# A minibinder against a thioesterase domain-containing protein

The target is a bacterial thioesterase domain-containing protein.

Target sequence: MMSLEDIIAEYLKHPMHHNLNMNVELGKNSATITMTIHDSVINLVGILHGAIYFKLIDDACFFAALSARESSFVATSNMTIHYLKPASKGVLIAHAKMITKQGRKYLCECEIKDEEGTIYTYGSGSFIEPKKSYDYQARFKQEPI

Starting binder, 68 residues: DLFFFKFLFFFLLLFGDLELARKYGFTVEIEGDDDDDDEAAFDFFGPGTTVTLNISEERVDKLFDEFQ

This is the structural model for those sequences.
Amino acid sequence: MMSLEDIIAEYLKHPMHHNLNMNVELGKNSATITMTIHDSVINLVGILHGAIYFKLIDDACFFAALSARESSFVATSNMTIHYLKPASKGVLIAHAKMITKQGRKYLCECEIKDEEGTIYTYGSGSFIEPKKSYDYQARFKQEPI
Amino acid sequence: DLFFFKFLFFFLLLFGDLELARKYGFTVEIEGDDDDDDEAAFDFFGPGTTVTLNISEERVDKLFDEFQ
Repeated sequence: MMSLEDIIAEYLKHPMHHNLNMNVELGKNSATITMTIHDSVINLVGILHGAIYFKLIDDACFFAALSARESSFVATSNMTIHYLKPASKGVLIAHAKMITKQGRKYLCECEIKDEEGTIYTYGSGSFIEPKKSYDYQARFKQEPI
Repeated sequence: DLFFFKFLFFFLLLFGDLELARKYGFTVEIEGDDDDDDEAAFDFFGPGTTVTLNISEERVDKLFDEFQ
């Protein structure tokens, strides 16, 4: 079973994050992801692609849920995202909190701010621990015991 | 791969494929304050836009089994 720290390491080196200077910090029932906006994530009108805000919120909530150390994987079941301000440059800070766990369901929220404290996006949602354990990719290479 | 299933919503939004999302059992609602038509530019959600994605727990478990 991969540790949460191993999962973060795999996340940070993922090719999707090239040039974004990604970082993940865990707290108690919380996680903070920082991302530097690069031209690769800018849309045709010169602002951050709308899907990237979702990605940051979803990823931060994922790690916030896992920070409780009761699950090794959760899947998004519901997410509501409020788009408040377009971003075009600089560092975005996604801070997520895991509010509560009810059975297999984690309730999380996240806000995206810049270094000056301006809020860009807010989201909240529920994340479900699947009934079967997640078999991280490294396990597919191992023989059954 | 490790992140494909986790990133499913992200990829659906990035590629703007709402019919594929509904095929997997997702509902997607996009609401805004502006005069734009129902087809939001998937690469731009302007100020005042709210996006809601939903999939049932049963459907999550089914998809998870299929991707393992």

All structures described here are computed models, and whether a replacement strengthens, weakens or leaves binding unchanged is likewise a computed judgement, not a measurement.

## Helix 1 and the central strand

The first design takes the starting binder as its template, the best design so far, and makes two replacements, F11I in helix 1 and L53N in strand 2. F11I with L53N in the binder: likely a poorer binder than the template. Binder F11 rests against target M16, and I11 has no steady contact with the target. Binder L53 lies against target F54, and its backbone hydrogen-bonds to N78 and M79 of the target. N53 keeps only the backbone pairing with M79. A polar amide is probably a poor partner for the aromatic ring of F54, but the two replacements come together, so their shares in the decline cannot be separated. The template is unchanged.

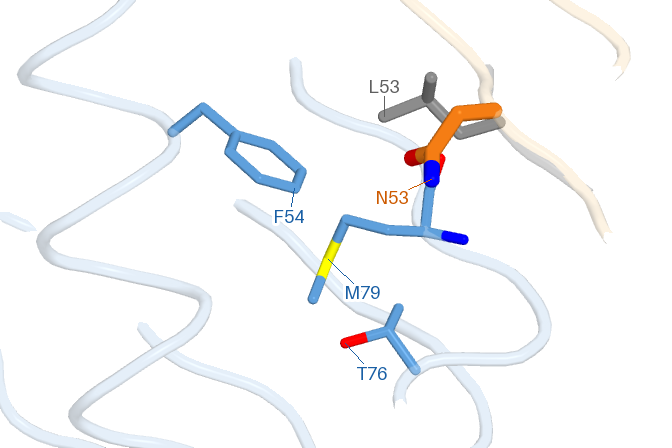
Close-up of L53N, with the old side chain in gray, the new one in orange and target residues F54, T76 and M79 in blue. These views use one predicted model apiece and draw its polar contacts as dashes; a bond that most other predictions lack is treated as absent in the text.

The next design combines L12I, in helix 1, with F26Y, in a loop. For the L12I and F26Y variant, the binding affinity is predicted to improve. Neither position has a steady contact with the target, before or after. The differences appear elsewhere: binder F3 gains contact with target F140, F7 with H17 and L53 with M79, while the side-chain hydrogen bond from binder T52 to target T80 disappears. These shifts do not clearly explain the gain, and nothing shows which replacement matters. Both are carried forward in the new template.

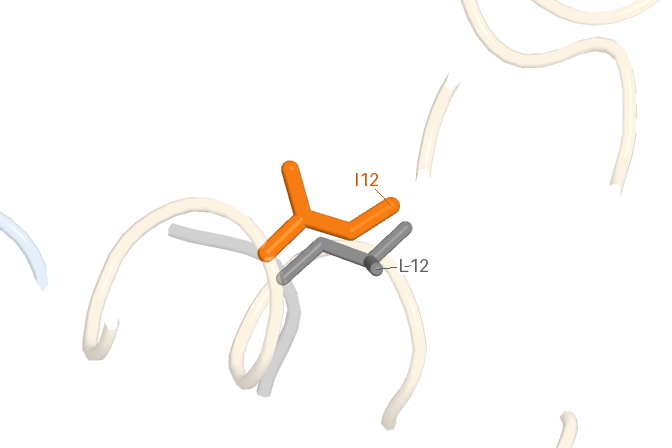
Close-up of L12I, with no target residue near enough to be drawn.

## The binder's N-terminus and the end of strand 2

The third design replaces the first residue, D1W. Flagging D1W: probably looser than the template. In the template, D1 forms a salt bridge with target R139. W1 has only light contact with target H14 and Y134. Binder F3 gains contact with Y11, and the hydrogen bond between binder T52 and target T80 returns, yet the prediction still falls. One plausible reason is that an attraction between opposite charges is lost and the large ring finds no firm surface in exchange. D1 stays in the template.

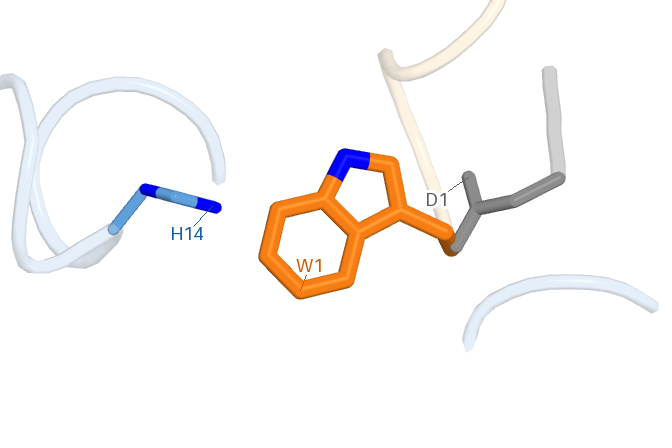
Close-up of D1W, with the old binder laid onto the new pose and target residue H14 drawn.

The fourth design makes the replacement S56A, in the loop that follows strand 2. The S56A variant probably binds as strongly as the template. S56 sits lightly beside target S77, and A56 does the same. Elsewhere, binder F3 loses its contact with F140, and binder E57 loses its salt bridge with R104. The serine hydroxyl makes no hydrogen bond to the target in the template, which may be why its removal costs nothing visible. The template keeps S56.

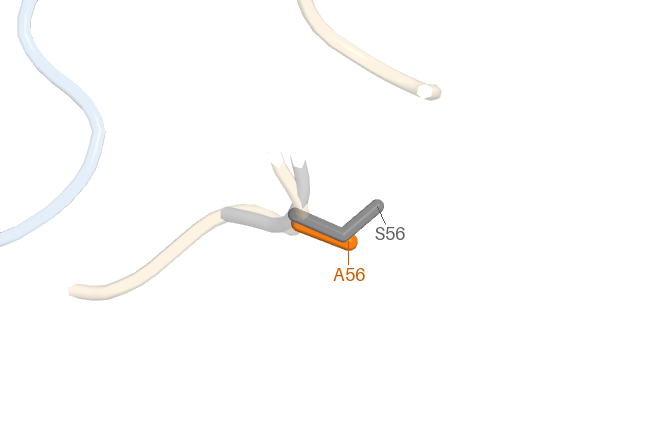
Close-up of S56A, with no target residue near enough to be drawn.

The fifth design pairs F3W, near the start of helix 1, with L53I, in strand 2. In the F3W and L53I variant, the bond with the target is predicted to be stronger than in the template. F3 touches only target F140, whereas W3 lies against I7, E10, Y11 and H14. I53 stays against target F54 and keeps both backbone hydrogen bonds, to N78 and M79, but loses its side-chain contact with M79. Binder F7 also gains H14, V60 gains A75, and T52 again hydrogen-bonds to T80. In exchange, D1 loses its salt bridge with R139, and binder L2 and F64 both leave Y134. The wider reach of the larger tryptophan ring may contribute, though this design does not separate it from L53I. Both replacements enter the template.

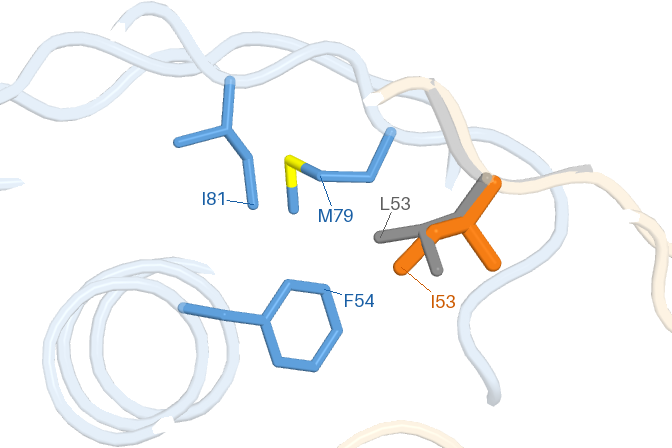
Close-up of L53I, with target residues F54, M79 and I81 drawn.

## The loop before strand 2, and the strand itself

The sixth design is G46F, in the loop leading into strand 2. Engineered into the template, the G46F mutation is predicted to loosen binding to the target. Position 46 has only slight contact with target Y83, and the phenylalanine adds nothing firmer. Around it, binder W3 gains F140, F64 takes up A75 as V60 leaves it, and D61 exchanges a hydrogen bond to the backbone of K131 for a salt bridge with the same residue. The contacts do not explain the decline. A bulky ring in place of glycine may simply be hard for the loop to accommodate. G46 remains.

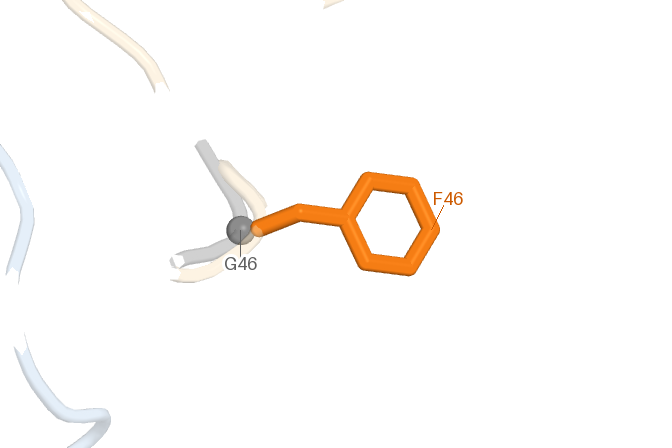
Close-up of G46F, with no target residue near enough to be drawn.

The seventh design joins F9L, in helix 1, to V51F, in strand 2. F9L with V51F in the binder: likely on par with the template. L9 holds the same target neighbors as F9, namely F54 and T76. F51 keeps the backbone pairing with target I81, but its side chain leaves Y83 and lies against F54 and I81. Three other binder contacts are lost, F10 and I53 with F54, and V60 with A75. Both replacements exchange one nonpolar side chain for another, which fits the level prediction, although opposing effects could also cancel. Neither is adopted.

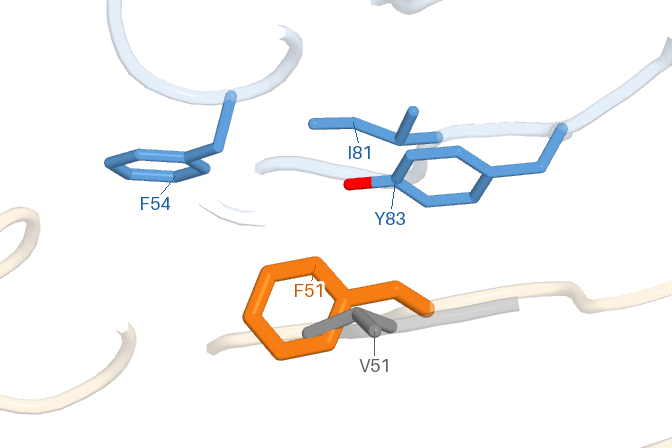
Close-up of V51F, with target residues F54, I81 and Y83 drawn.

## The first turns of helix 1

The eighth design, W3F, restores the original residue at position 3 while leaving I53 in place. For the W3F variant, the binding affinity is predicted to decline. F3 keeps target H14 and regains F140, but loses I7, E10 and Y11. The salt bridge from binder D1 to R139 returns, as do the contacts of binder L2 and F64 with Y134, while V60 leaves A75. These recovered contacts evidently do not make up the difference in the prediction. Because this is a single replacement, it isolates position 3 and suggests that the broader tryptophan surface suits this patch better than phenylalanine. W3 stays.

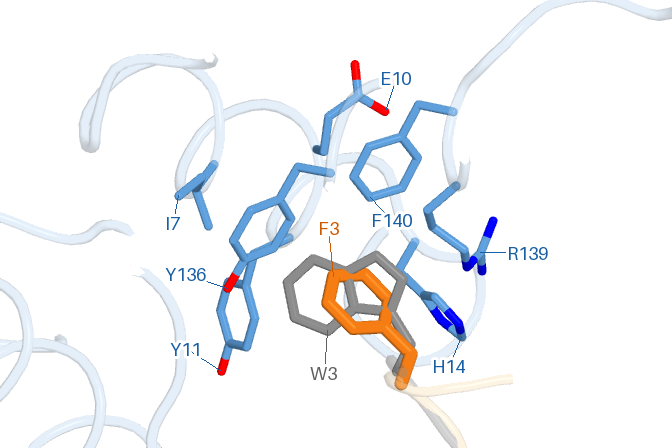
Close-up of W3F, with target residues I7, E10, Y11, H14, Y136, R139 and F140 drawn.

The ninth design is K6L, one turn further along the helix. Flagging K6L: probably much looser than the template. K6 forms salt bridges with target D58 and D59 and also lies against D59, F62 and F73. L6 keeps F62 and F73 and adds F140, so its nonpolar contact is well preserved. What it cannot keep is the positive charge facing two acidic residues, and that loss is the likeliest reason for the large drop. Binder F7, F10 and V60 also lose their contacts with H14, F54 and A75, respectively. K6 remains in the template.

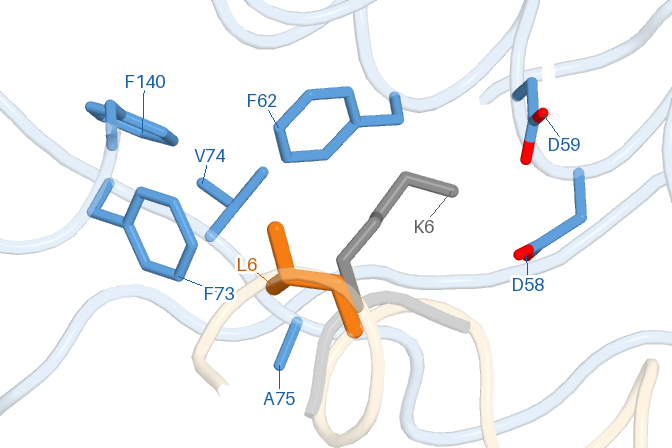
Close-up of K6L, with target residues D58, D59, F62, F73, V74, A75 and F140 drawn.

The tenth design combines W3H, in helix 1, with I55H, near the end of strand 2. The W3H and I55H variant probably binds far less strongly than the template. H3 abandons I7, E10, Y11 and H14 and has only weak contact with target R139 and F140. Nearby, binder F7 loses Y11, H14 and M16. H55, by contrast, retains both the backbone hydrogen bonds and the side-chain contact that I55 makes with S77. The visible losses therefore cluster around position 3, where a smaller, more polar ring probably covers the nonpolar surface less well. Still, the pair is not separated, and I55H may contribute. The template stands.

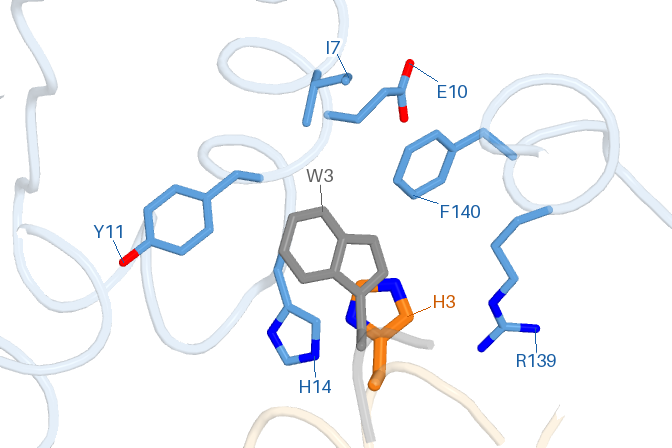
Close-up of W3H, with target residues I7, E10, Y11, H14, R139 and F140 drawn.

## Strand 2 and the middle of helix 1

The eleventh design is T50M, at the start of strand 2. In the T50M variant, the bond with the target is predicted to be as strong as in the template. The side chain of T50 hydrogen-bonds to target H82. M50 gives up that bond and instead lies against T80 and H82. The longer nonpolar side chain may repay in contact what it loses in polarity. T50 is kept.

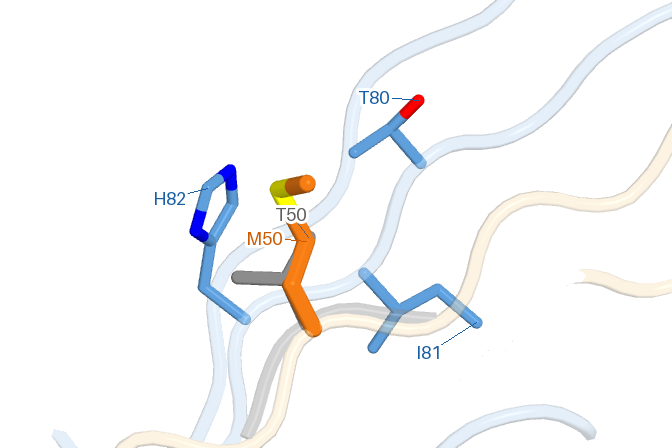
Close-up of T50M, with target residues T80, I81 and H82 drawn.

The twelfth design is F9P, in helix 1. Engineered into the template, the F9P mutation is predicted to tighten binding to the target. P9 still touches target F54 but loses T76. Binder F10 also leaves F54, and I53 loses its backbone hydrogen bond to N78. The one new contact is a hydrogen bond between binder W3 and target E10. That bond may help, but the contacts as a whole do not account for the gain, which is unexpected because proline usually fits poorly inside a helix. P9 joins the template.

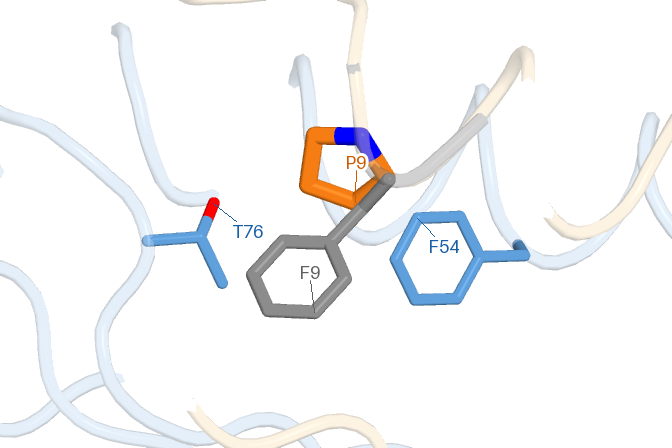
Close-up of F9P, with target residues F54 and T76 drawn.

The thirteenth design is N54S, in strand 2. N54S in the binder: likely on par with the template. N54 makes slight contact with target S77 and N78, while S54 settles more firmly against N78. Binder D43 also gains a backbone hydrogen bond to target N43. Both side chains are small and polar, so a level result is unsurprising. N54 stays.

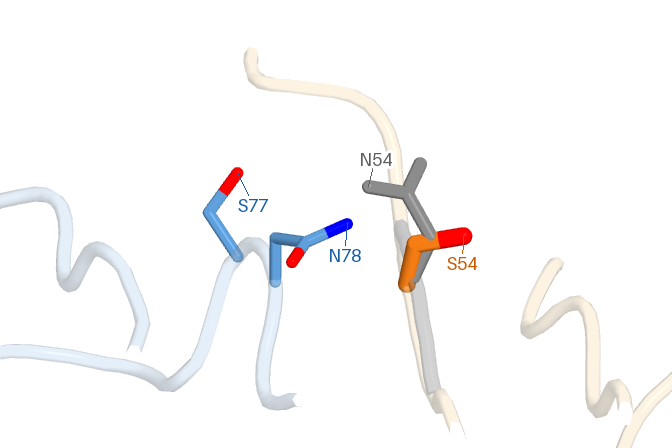
Close-up of N54S, with target residues S77 and N78 drawn.

## The end of helix 1 and the loop into strand 2

The fourteenth design pairs L14Q, in helix 1, with F45A, in the loop before strand 2. For the L14Q and F45A variant, the binding affinity is predicted to hold steady. Q14 keeps target A51 but loses H49. A45 loses G50 and Y83 and touches Y53 instead. Despite the reduced contact, no net cost is predicted, and the contacts do not say why. Neither replacement is adopted.

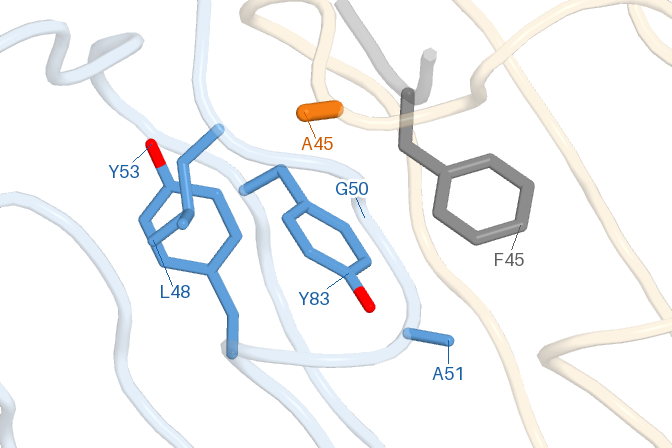
Close-up of F45A, with target residues L48, G50, A51, Y53 and Y83 drawn.

The fifteenth design is F42I, in the same loop. Flagging F42I: probably indistinguishable from the template. F42 lies loosely near target H49, G50 and A51, and I42 stays near H49 alone. With so little contact at the outset, there is probably little to lose. F42 is retained.

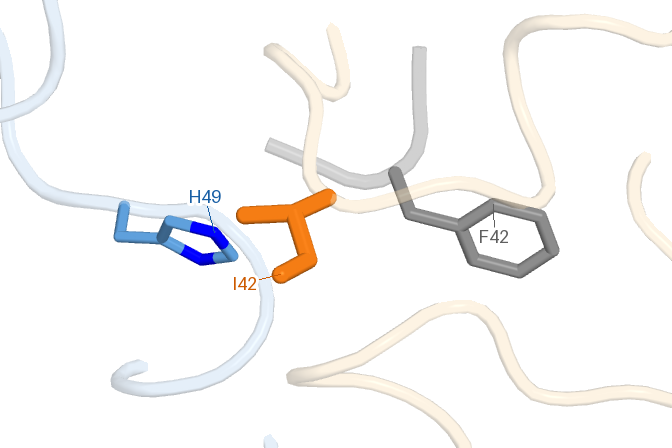
Close-up of F42I, with the old binder laid onto the new pose and target residue H49 drawn.

The sixteenth design joins K6D, in helix 1, to F44D, in the loop. The K6D and F44D variant probably binds far less strongly than the template. D6 keeps target F73 and gains a hydrogen bond to Y136, but loses both salt bridges and the contacts with D59 and F62. D44 keeps only a light contact with I47, where F44 also reaches G50 and P86. Binder W3 loses I7 and its hydrogen bond to E10. A negative charge facing D58 and D59 is likely to be repelled, although the share due to F44D is unknown. The template remains as it is.

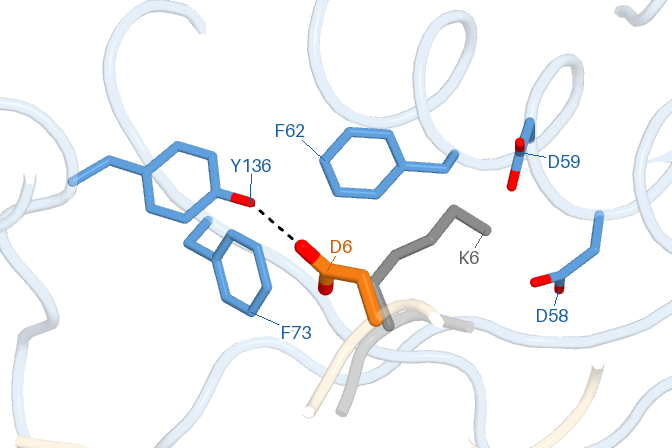
Close-up of K6D, with target residues D58, D59, F62, F73 and Y136 drawn.

## The complete interface

The best design overall is the one completed by F9P. It differs from the starting binder by F3W, F9P, L12I, F26Y and L53I, and is predicted to bind far better.

Final binder: DLWFFKFLPFFILLFGDLELARKYGYTVEIEGDDDDDDEAAFDFFGPGTTVTINISEERVDKLFDEFQ

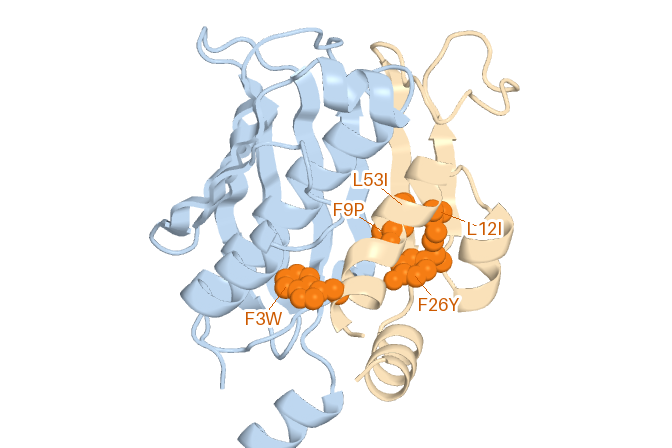
The whole final complex, with the target in pale blue, the binder in pale orange and the side chains that differ from the starting binder as orange spheres.

## What this target wants from a binder

The predictions favor a binder whose first helix offers a broad aromatic side chain at position 3 and a positive charge at position 6. Tryptophan at 3 covers target I7, E10, Y11 and H14; phenylalanine alone is predicted to be worse, and histidine fares much worse in a pair. Lysine at 6 answers target D58 and D59. Losing its charge is predicted to be very costly, even when nonpolar contact survives, and an acidic residue there, tested only alongside F44D, is also strongly disfavored.

In strand 2, position 53 appears to want a nonpolar side chain against target F54, though asparagine and isoleucine were each tested only with a second replacement. Backbone pairing with target S77, M79, I81 and Y83 runs through the final model. Within that frame, positions 50 and 54 tolerate change.

Proline at position 9 is favored for reasons the contacts leave open, and is not a general rule for helices. Positions 42 and 56 appear permissive, as do 14 and 45 when changed together. The predictions advise against a bulky residue at position 46 and against tryptophan at position 1. The salt bridge from D1 to R139 is not essential, however, since the final model lacks it.